Q: The target is a YbjN domain-containing protein from Myxococcota, possibly just one domain of it: MRRRGASFPADPGQGTLAHEHPTMSSSVETVEMMLLRSEAAHDLLAHGTWVVELDNARRSKIVVKVDDPIVLFSVPLGVMREDLEDREGLFRALLEFNFDLMHAAYSLHGQRVMLSGALETENLDENEFRAVMDDIAMALDQHLDTLTRWQLGAAAATPEA

The starting binder is this minibinder: SKFLDKMSKEEQKELFVAAFGDNKETNLDLYKSGKIHDLMKEFSEEDLKDDYPEEIEEVKRAQ

Predicted structure:
Amino acid sequence: MRRRGASFPADPGQGTLAHEHPTMSSSVETVEMMLLRSEAAHDLLAHGTWVVELDNARRSKIVVKVDDPIVLFSVPLGVMREDLEDREGLFRALLEFNFDLMHAAYSLHGQRVMLSGALETENLDENEFRAVMDDIAMALDQHLDTLTRWQLGAAAATPEA
Amino acid sequence: SKFLDKMSKEEQKELFVAAFGDNKETNLDLYKSGKIHDLMKEFSEEDLKDDYPEEIEEVKRAQ
Repeated sequence: MRRRGASFPADPGQGTLAHEHPTMSSSVETVEMMLLRSEAAHDLLAHGTWVVELDNARRSKIVVKVDDPIVLFSVPLGVMREDLEDREGLFRALLEFNFDLMHAAYSLHGQRVMLSGALETENLDENEFRAVMDDIAMALDQHLDTLTRWQLGAAAATPEA
Repeated sequence: SKFLDKMSKEEQKELFVAAFGDNKETNLDLYKSGKIHDLMKEFSEEDLKDDYPEEIEEVKRAQ
């Protein structure tokens, strides 16, 4: 959507703020500001997508991605091998871990295991942003050792060298 | 880059999948826009080449 390219004759447009052209507060800029204020180390992967280092014992790396109207927090935990033993045990563990989470959940994307959370970008505030990151940080510290039984979590759990 | 270029290729690939692996059309749009980190471009090309070979070649020619 190009706000600047669309001009409606009788449109007050100014839902967009008669001018006042808004400051540049896109969702991407809002999330970037929250990353800066949290002081979390982060690198840009693409416009609106960052890798972020959590302040947890494992120094986990997660992906934060703006995909309006949502900001997504994603942790890749690996791919289940087709010959994986005790898949029922893995799925039970993931479901039990989900009961402990407030702001994120484990899920399957095909054979890939992910831990993810989401927030709406509209009216996003710093407390909400931090709560998701903290929940993920605690989850990774508490759960990754168990997930190694199924050869999962190695990339997310790699100690910083 | 603060730490991305110090991570192993395997770690970088896992980040790529988490960030871009779920939606090839969205990944293609980011790749074509040029707003993707240089270290991620290699993975994008590999991910998209079978589905969008002409589009990948077009971007590479423009570089």

A: All structures and binding effects here are computational predictions, not experimental measurements.

Q: Does binding survive V17->I + M40->A intact?

A: No, it is predicted to weaken. The binder's I17 rests against target R112 as valine did, and its A40 still touches target L45. Alanine offers that leucine much less nonpolar surface than methionine, a possible cause, though the mutations are not separated. The starting design remains the baseline.

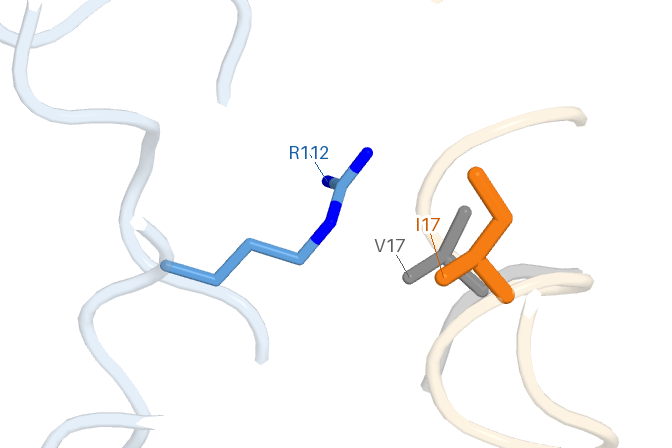
V17->I beside target R112, with the old side chain gray, the new one orange and the target blue. Each close-up shows one of several predicted models, with close polar atoms joined by dashes; the text follows the consensus of the predictions, so the two can differ.

Q: Would D5->K + V17->I tighten or loosen the grip on the target?

A: Loosen it, the predictions say. Binder position 5 has no steady target contact with either charge, and I17 keeps its place on target R112. Elsewhere, the binder's K35 loses its packing and backbone hydrogen bond with target H47, but neither mutation obviously explains that.

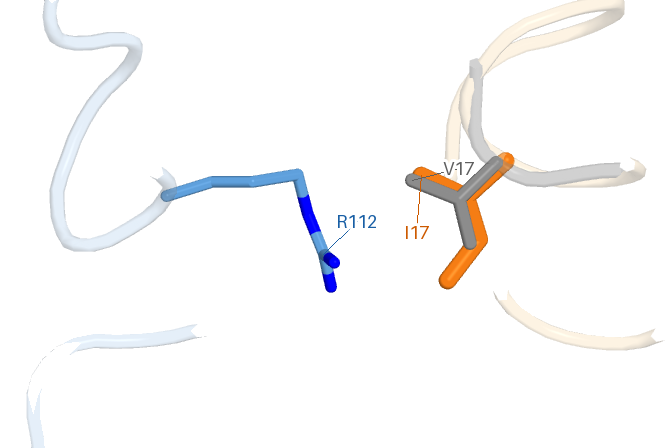
V17->I next to target R112.

Q: Would V17->I + K35->Q leave the binder binding any differently from the baseline?

A: No, essentially no differently in the predictions. I17 again meets target R112, while the binder's Q35 only grazes target L45, A46 and H47. Lysine's hold on H47 can apparently loosen at little net cost.

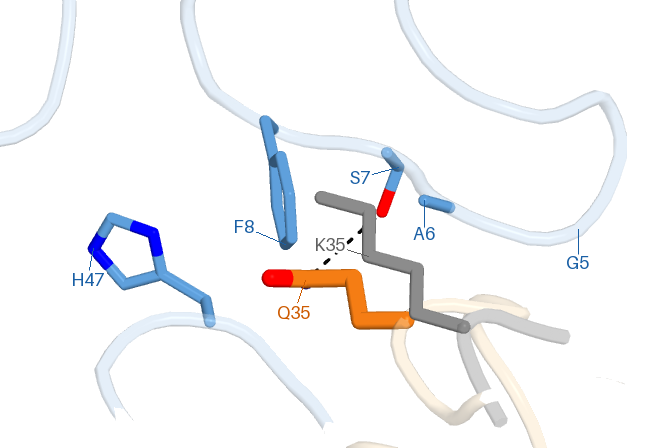
K35->Q with target G5, A6, S7, F8 and H47.

Q: Does the D5->K + K35->Q mutant show enhanced affinity over the baseline?

A: No, predicted affinity is comparable. The binder's K5 finds no lasting partner, Q35 again gives up the bond to target H47, and I36 slips off target A46. This binder loop seems to tolerate some slack. The baseline is unchanged.

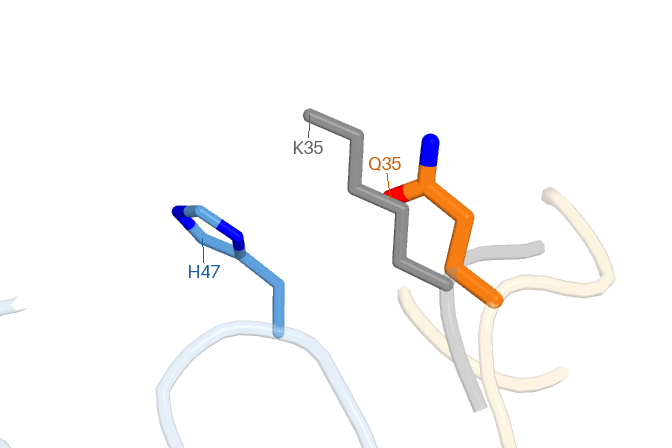
K35->Q near target H47.

Q: Does L15->S + A19->Q weaken or strengthen the grip?

A: It weakens the predicted grip sharply, leaving no reliable bound arrangement. In the baseline, the binder's L15 lies on target V51 and V63, and its A19 touches V63 while bonding through its backbone to target K65. Serine would strip away nonpolar cover and glutamine could crowd the strand surface; either may be responsible.

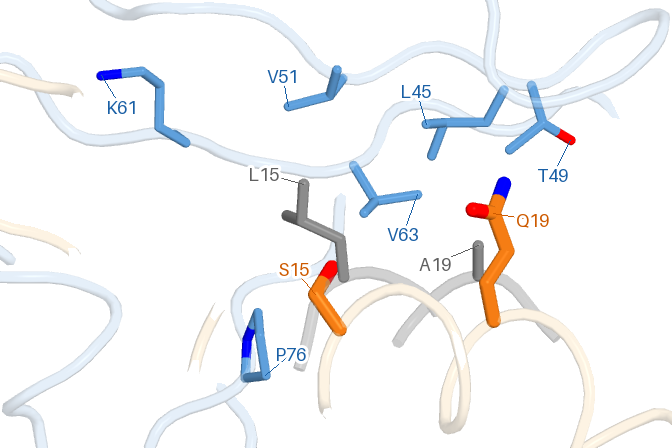
L15->S + A19->Q laid onto the baseline pose, with target L45, T49, V51, K61, V63 and P76.

Q: So if I introduce E14->W + H37->I, does binding go down?

A: Yes, it is expected to drop. The binder's W14 keeps glutamate's contacts with target P76 and A155 and adds G78 and V79, but cannot form its salt bridge with R112. Binder I37 retains the backbone bond to target L45 and also reaches L44. The added packing may not repay the lost charge pair, or the binder's L15 coming off target V63.

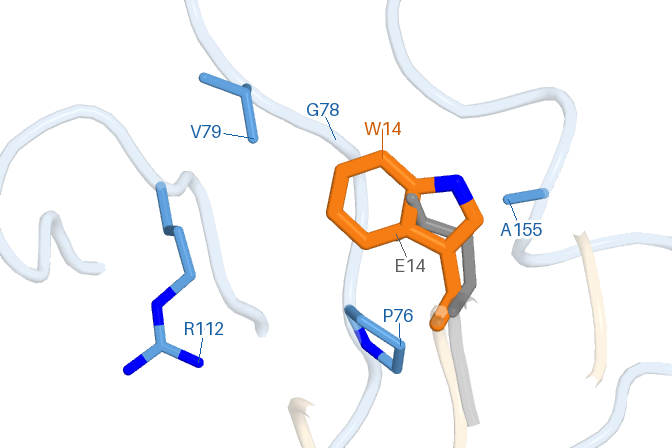
E14->W among target P76, G78, V79, R112 and A155.

Q: Does binding survive L4->H + E14->R + H37->F intact?

A: No, predicted binding falls steeply, and the binder cannot be placed with confidence. Its L4 normally packs against target D43 and L45, which the more polar histidine may do poorly. Arginine at 14 would face target R112 with a like charge, and phenylalanine alters the binder's contact with L45 at 37. The blame cannot be divided.

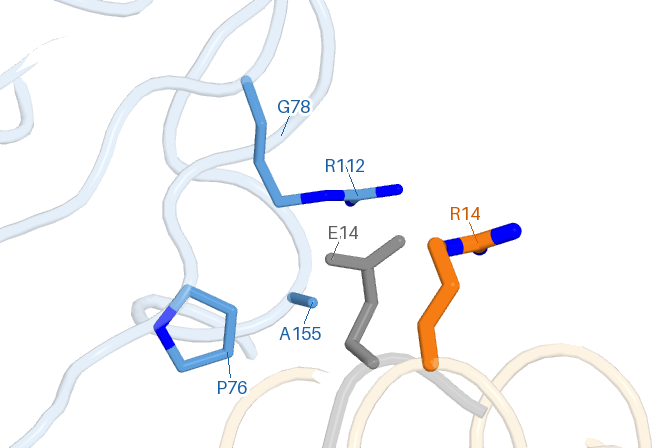
E14->R laid onto the baseline pose, with target P76, G78, R112 and A155.

Q: Would K35->N + H37->W tighten or loosen the grip?

A: Loosen it greatly, by prediction. The binder's N35 loses the bond to target H47, while W37 keeps histidine's packing and backbone bond with target L45. Farther away, binder F3 and L4 lose their backbone bonds to target D43. Since losing the H47 bond was tolerated before, the bulky tryptophan may be shifting the binder along this strand, though it is not tested alone.

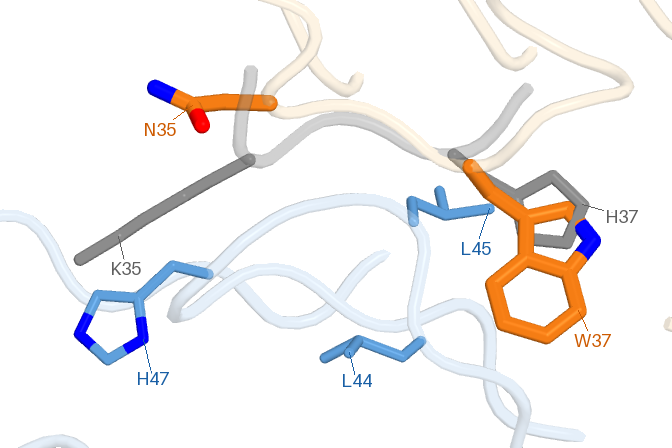
K35->N + H37->W beside target L44, L45 and H47.

Q: Would V17->I + N27->V + K35->Q change how the binder binds?

A: Yes, it is predicted to bind more strongly, and this mutant becomes the baseline. I17 stays on target R112, and this time Q35 keeps lysine's packing and backbone bond with target H47. V17->I + K35->Q alone made no difference, so N27->V tips the balance in this combination. Binder position 27, in the second helix, has no steady target contact before or after, so valine may act by settling the binder's own fold.

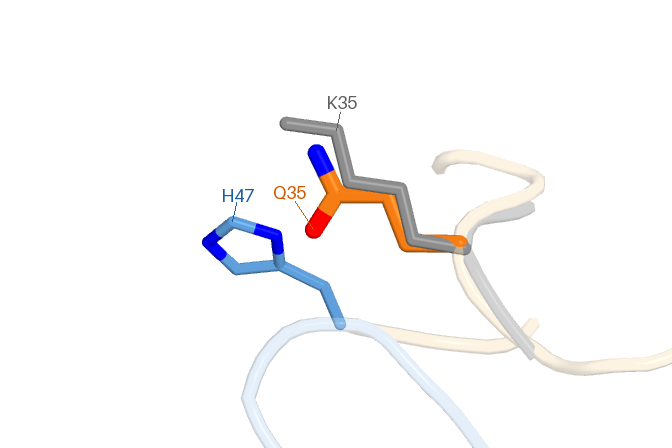
K35->Q alongside target H47.

Q: Does L15->N + A19->Y show enhanced affinity over this new baseline?

A: No, predicted affinity is greatly diminished, with no dependable docking. Asparagine would put a polar amide where the binder's L15 covers target V51 and V63. Tyrosine would need much more room at binder position 19, whose backbone lies close enough to bond with target K65.

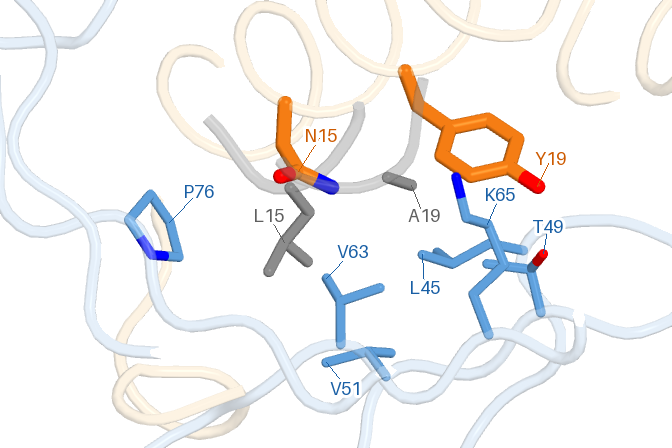
L15->N + A19->Y laid onto the baseline pose, with target L45, T49, V51, V63, K65 and P76.

Q: Does E14->F + I17->L + F20->K weaken or strengthen the grip?

A: It weakens it drastically in the predictions, and no convincing complex emerges. In this baseline the binder's E14 only brushes target P76, A154 and A155, I17 leans on target R112, and F20 covers target A46. Swapping that ring for a charged lysine looks ill suited to a nonpolar spot, but the other mutations could contribute.

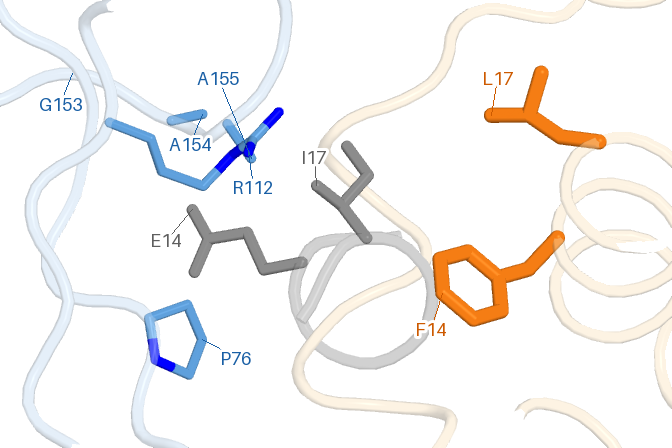
E14->F + I17->L laid onto the baseline pose, with target P76, R112, G153, A154 and A155.

Q: If I introduce D5->K + Q35->L + H37->N, does binding go down?

A: Yes, predicted binding drops a long way, and the binder's position becomes uncertain. Binder D5 has no steady partner, but Q35 and H37 pair backbone to backbone with target H47 and L45, and H37 packs on target L44 and L45. Other side chains can support such bonds in principle, so the mutations may disturb the loop shape that presents them.

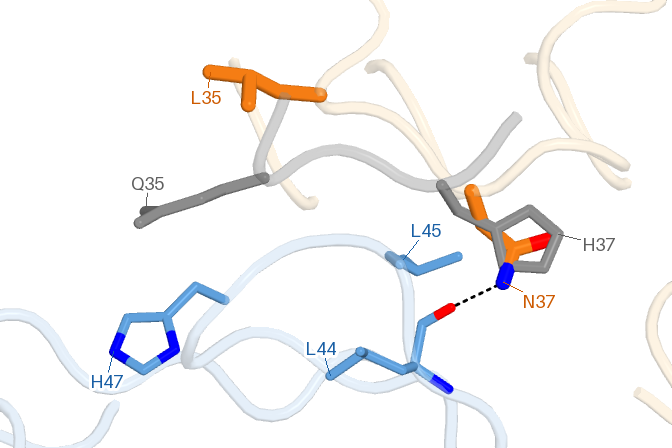
Q35->L + H37->N with target L44, L45 and H47.

Q: Does binding survive S1->Y + A18->N intact?

A: No, it is computed to weaken. The binder's Y1 hardly touches the target, much like serine. Its N18 keeps alanine's contact with target P76, adds V63, and hydrogen bonds to target S74, including its backbone. Those gains do not explain the decline; perhaps burying an amide costs more than its bonds return.

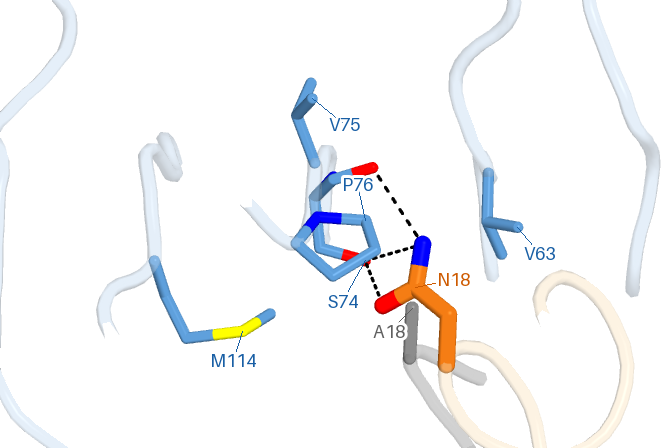
A18->N among target V63, S74, V75, P76 and M114.

Q: Would E14->F + L15->N + F20->Y tighten or loosen the grip?

A: Loosen it severely, with no trustworthy pose predicted. Binder position 14 loses its charge, and F20 gains a hydroxyl near target A46. L15 again gives way to a polar residue over target V51 and V63. Each mutant that does this fares very poorly, which suggests the leucine matters, although it never changes alone.

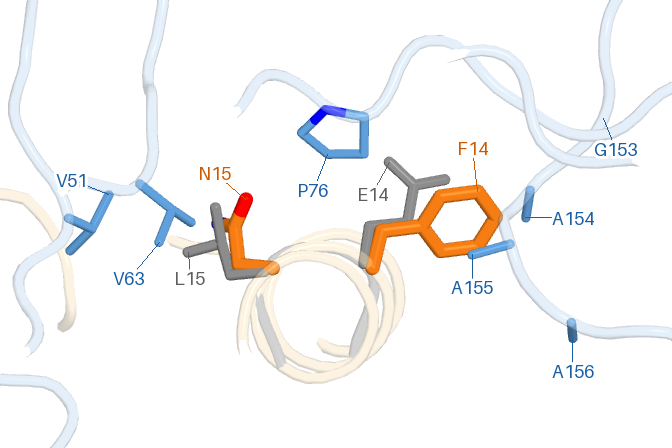
E14->F + L15->N laid onto the baseline pose, with target V51, V63, P76, G153, A154, A155 and A156.

Q: Would I17->K + A19->V bind any differently from the baseline?

A: Yes, more weakly in the predictions. The binder's K17 makes only glancing contact with target R112, plausibly because both are positive. V19 packs against target L45 and V63 but loses the backbone bond to K65, and binder L15 comes off target V51. Even modest extra bulk may lift the helix.

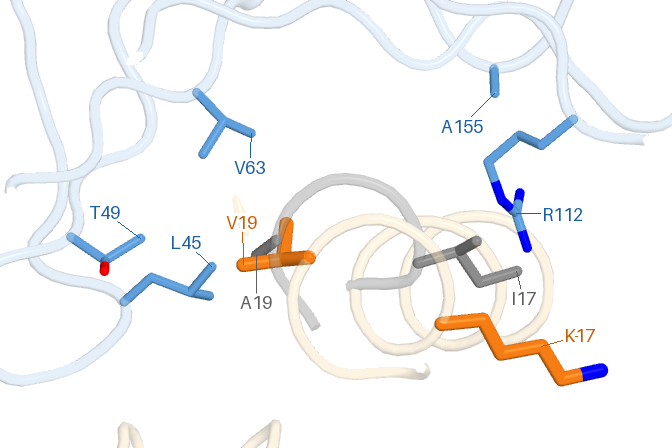
I17->K + A19->V with target L45, T49, V63, R112 and A155.

Q: Does S44->A + D47->L show enhanced affinity over the baseline?

A: Yes, predicted affinity is enhanced, and both mutations join the baseline. These positions lie in the binder's third helix and have no steady target contact before or after. Binder L30 and I36 even lose their packing on target A46, so contacts do not explain the gain. Alanine and leucine favor helices more than serine and aspartate do, which may steady the fold.

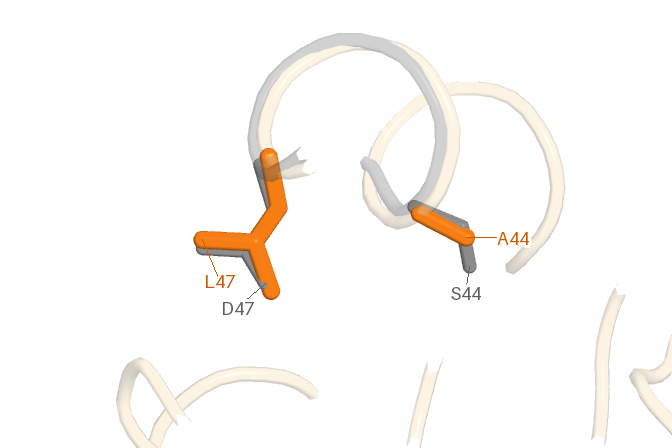
S44->A + D47->L, with no target residue close enough to be drawn.

Q: Does A19->F + L30->T weaken or strengthen the grip?

A: It weakens the predicted grip considerably. The binder's F19 reaches target V63 but forfeits the backbone bond to K65, as valine did, again suggesting too little room. At binder position 30, threonine barely meets the target, like the leucine before it, though it could affect the second helix.

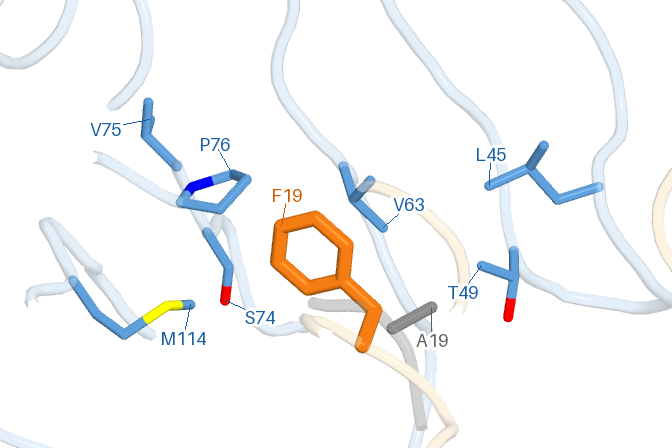
A19->F amid target L45, T49, V63, S74, V75, P76 and M114.

Q: Which design comes out best overall?

A: The one carrying V17->I + N27->V + K35->Q + S44->A + D47->L, which is predicted to bind far better than the start, with a confidently modelled interface: SKFLDKMSKEEQKELFIAAFGDNKETVLDLYKSGQIHDLMKEFAEELLKDDYPEEIEEVKRAQ

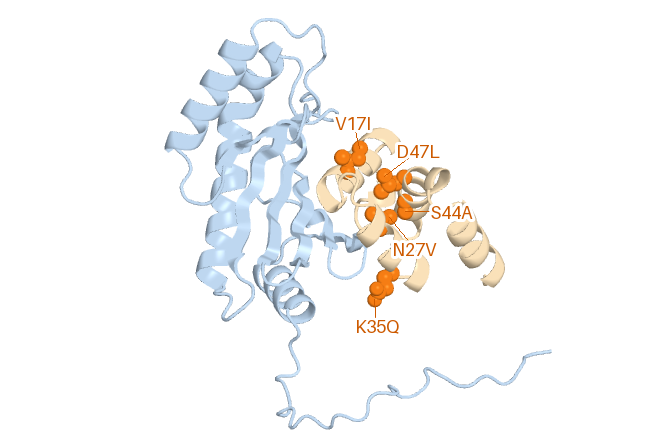
The final complex, with the target pale blue, the binder pale orange and the side chains that differ from the start as orange spheres.

Q: What does this target want from a binder?

A: The predictions favor nonpolar cover for its strands, with backbone hydrogen bonds along their edge. Binder residues 2 to 4 bond to target D43, while H37 and Q35 pair with target L45 and H47. The binder's F3, never mutated here, spreads its ring over target A41, H42, V51, V52, E53 and K61. Binder L4 and M40 cover target L45, L15 covers V51 and V63, and F20 covers A46 and T49.

Along the binder's first helix, the predictions favor small residues at 18 and 19, beside target P76 and K65. Target R112 is served by an acidic residue at binder position 14, salt-bridged in the final design, and a branched nonpolar one at 17.

They disfavor polar replacements for binder L15 or F20, bulk at 19, positive charge facing target R112, and replacing binder H37, though all these lessons come from combined mutations. Extra contacts are no guarantee: the predicted gains come with nonpolar residues at binder positions 27, 44 and 47, which make no steady contact and may support the fold that presents the interface.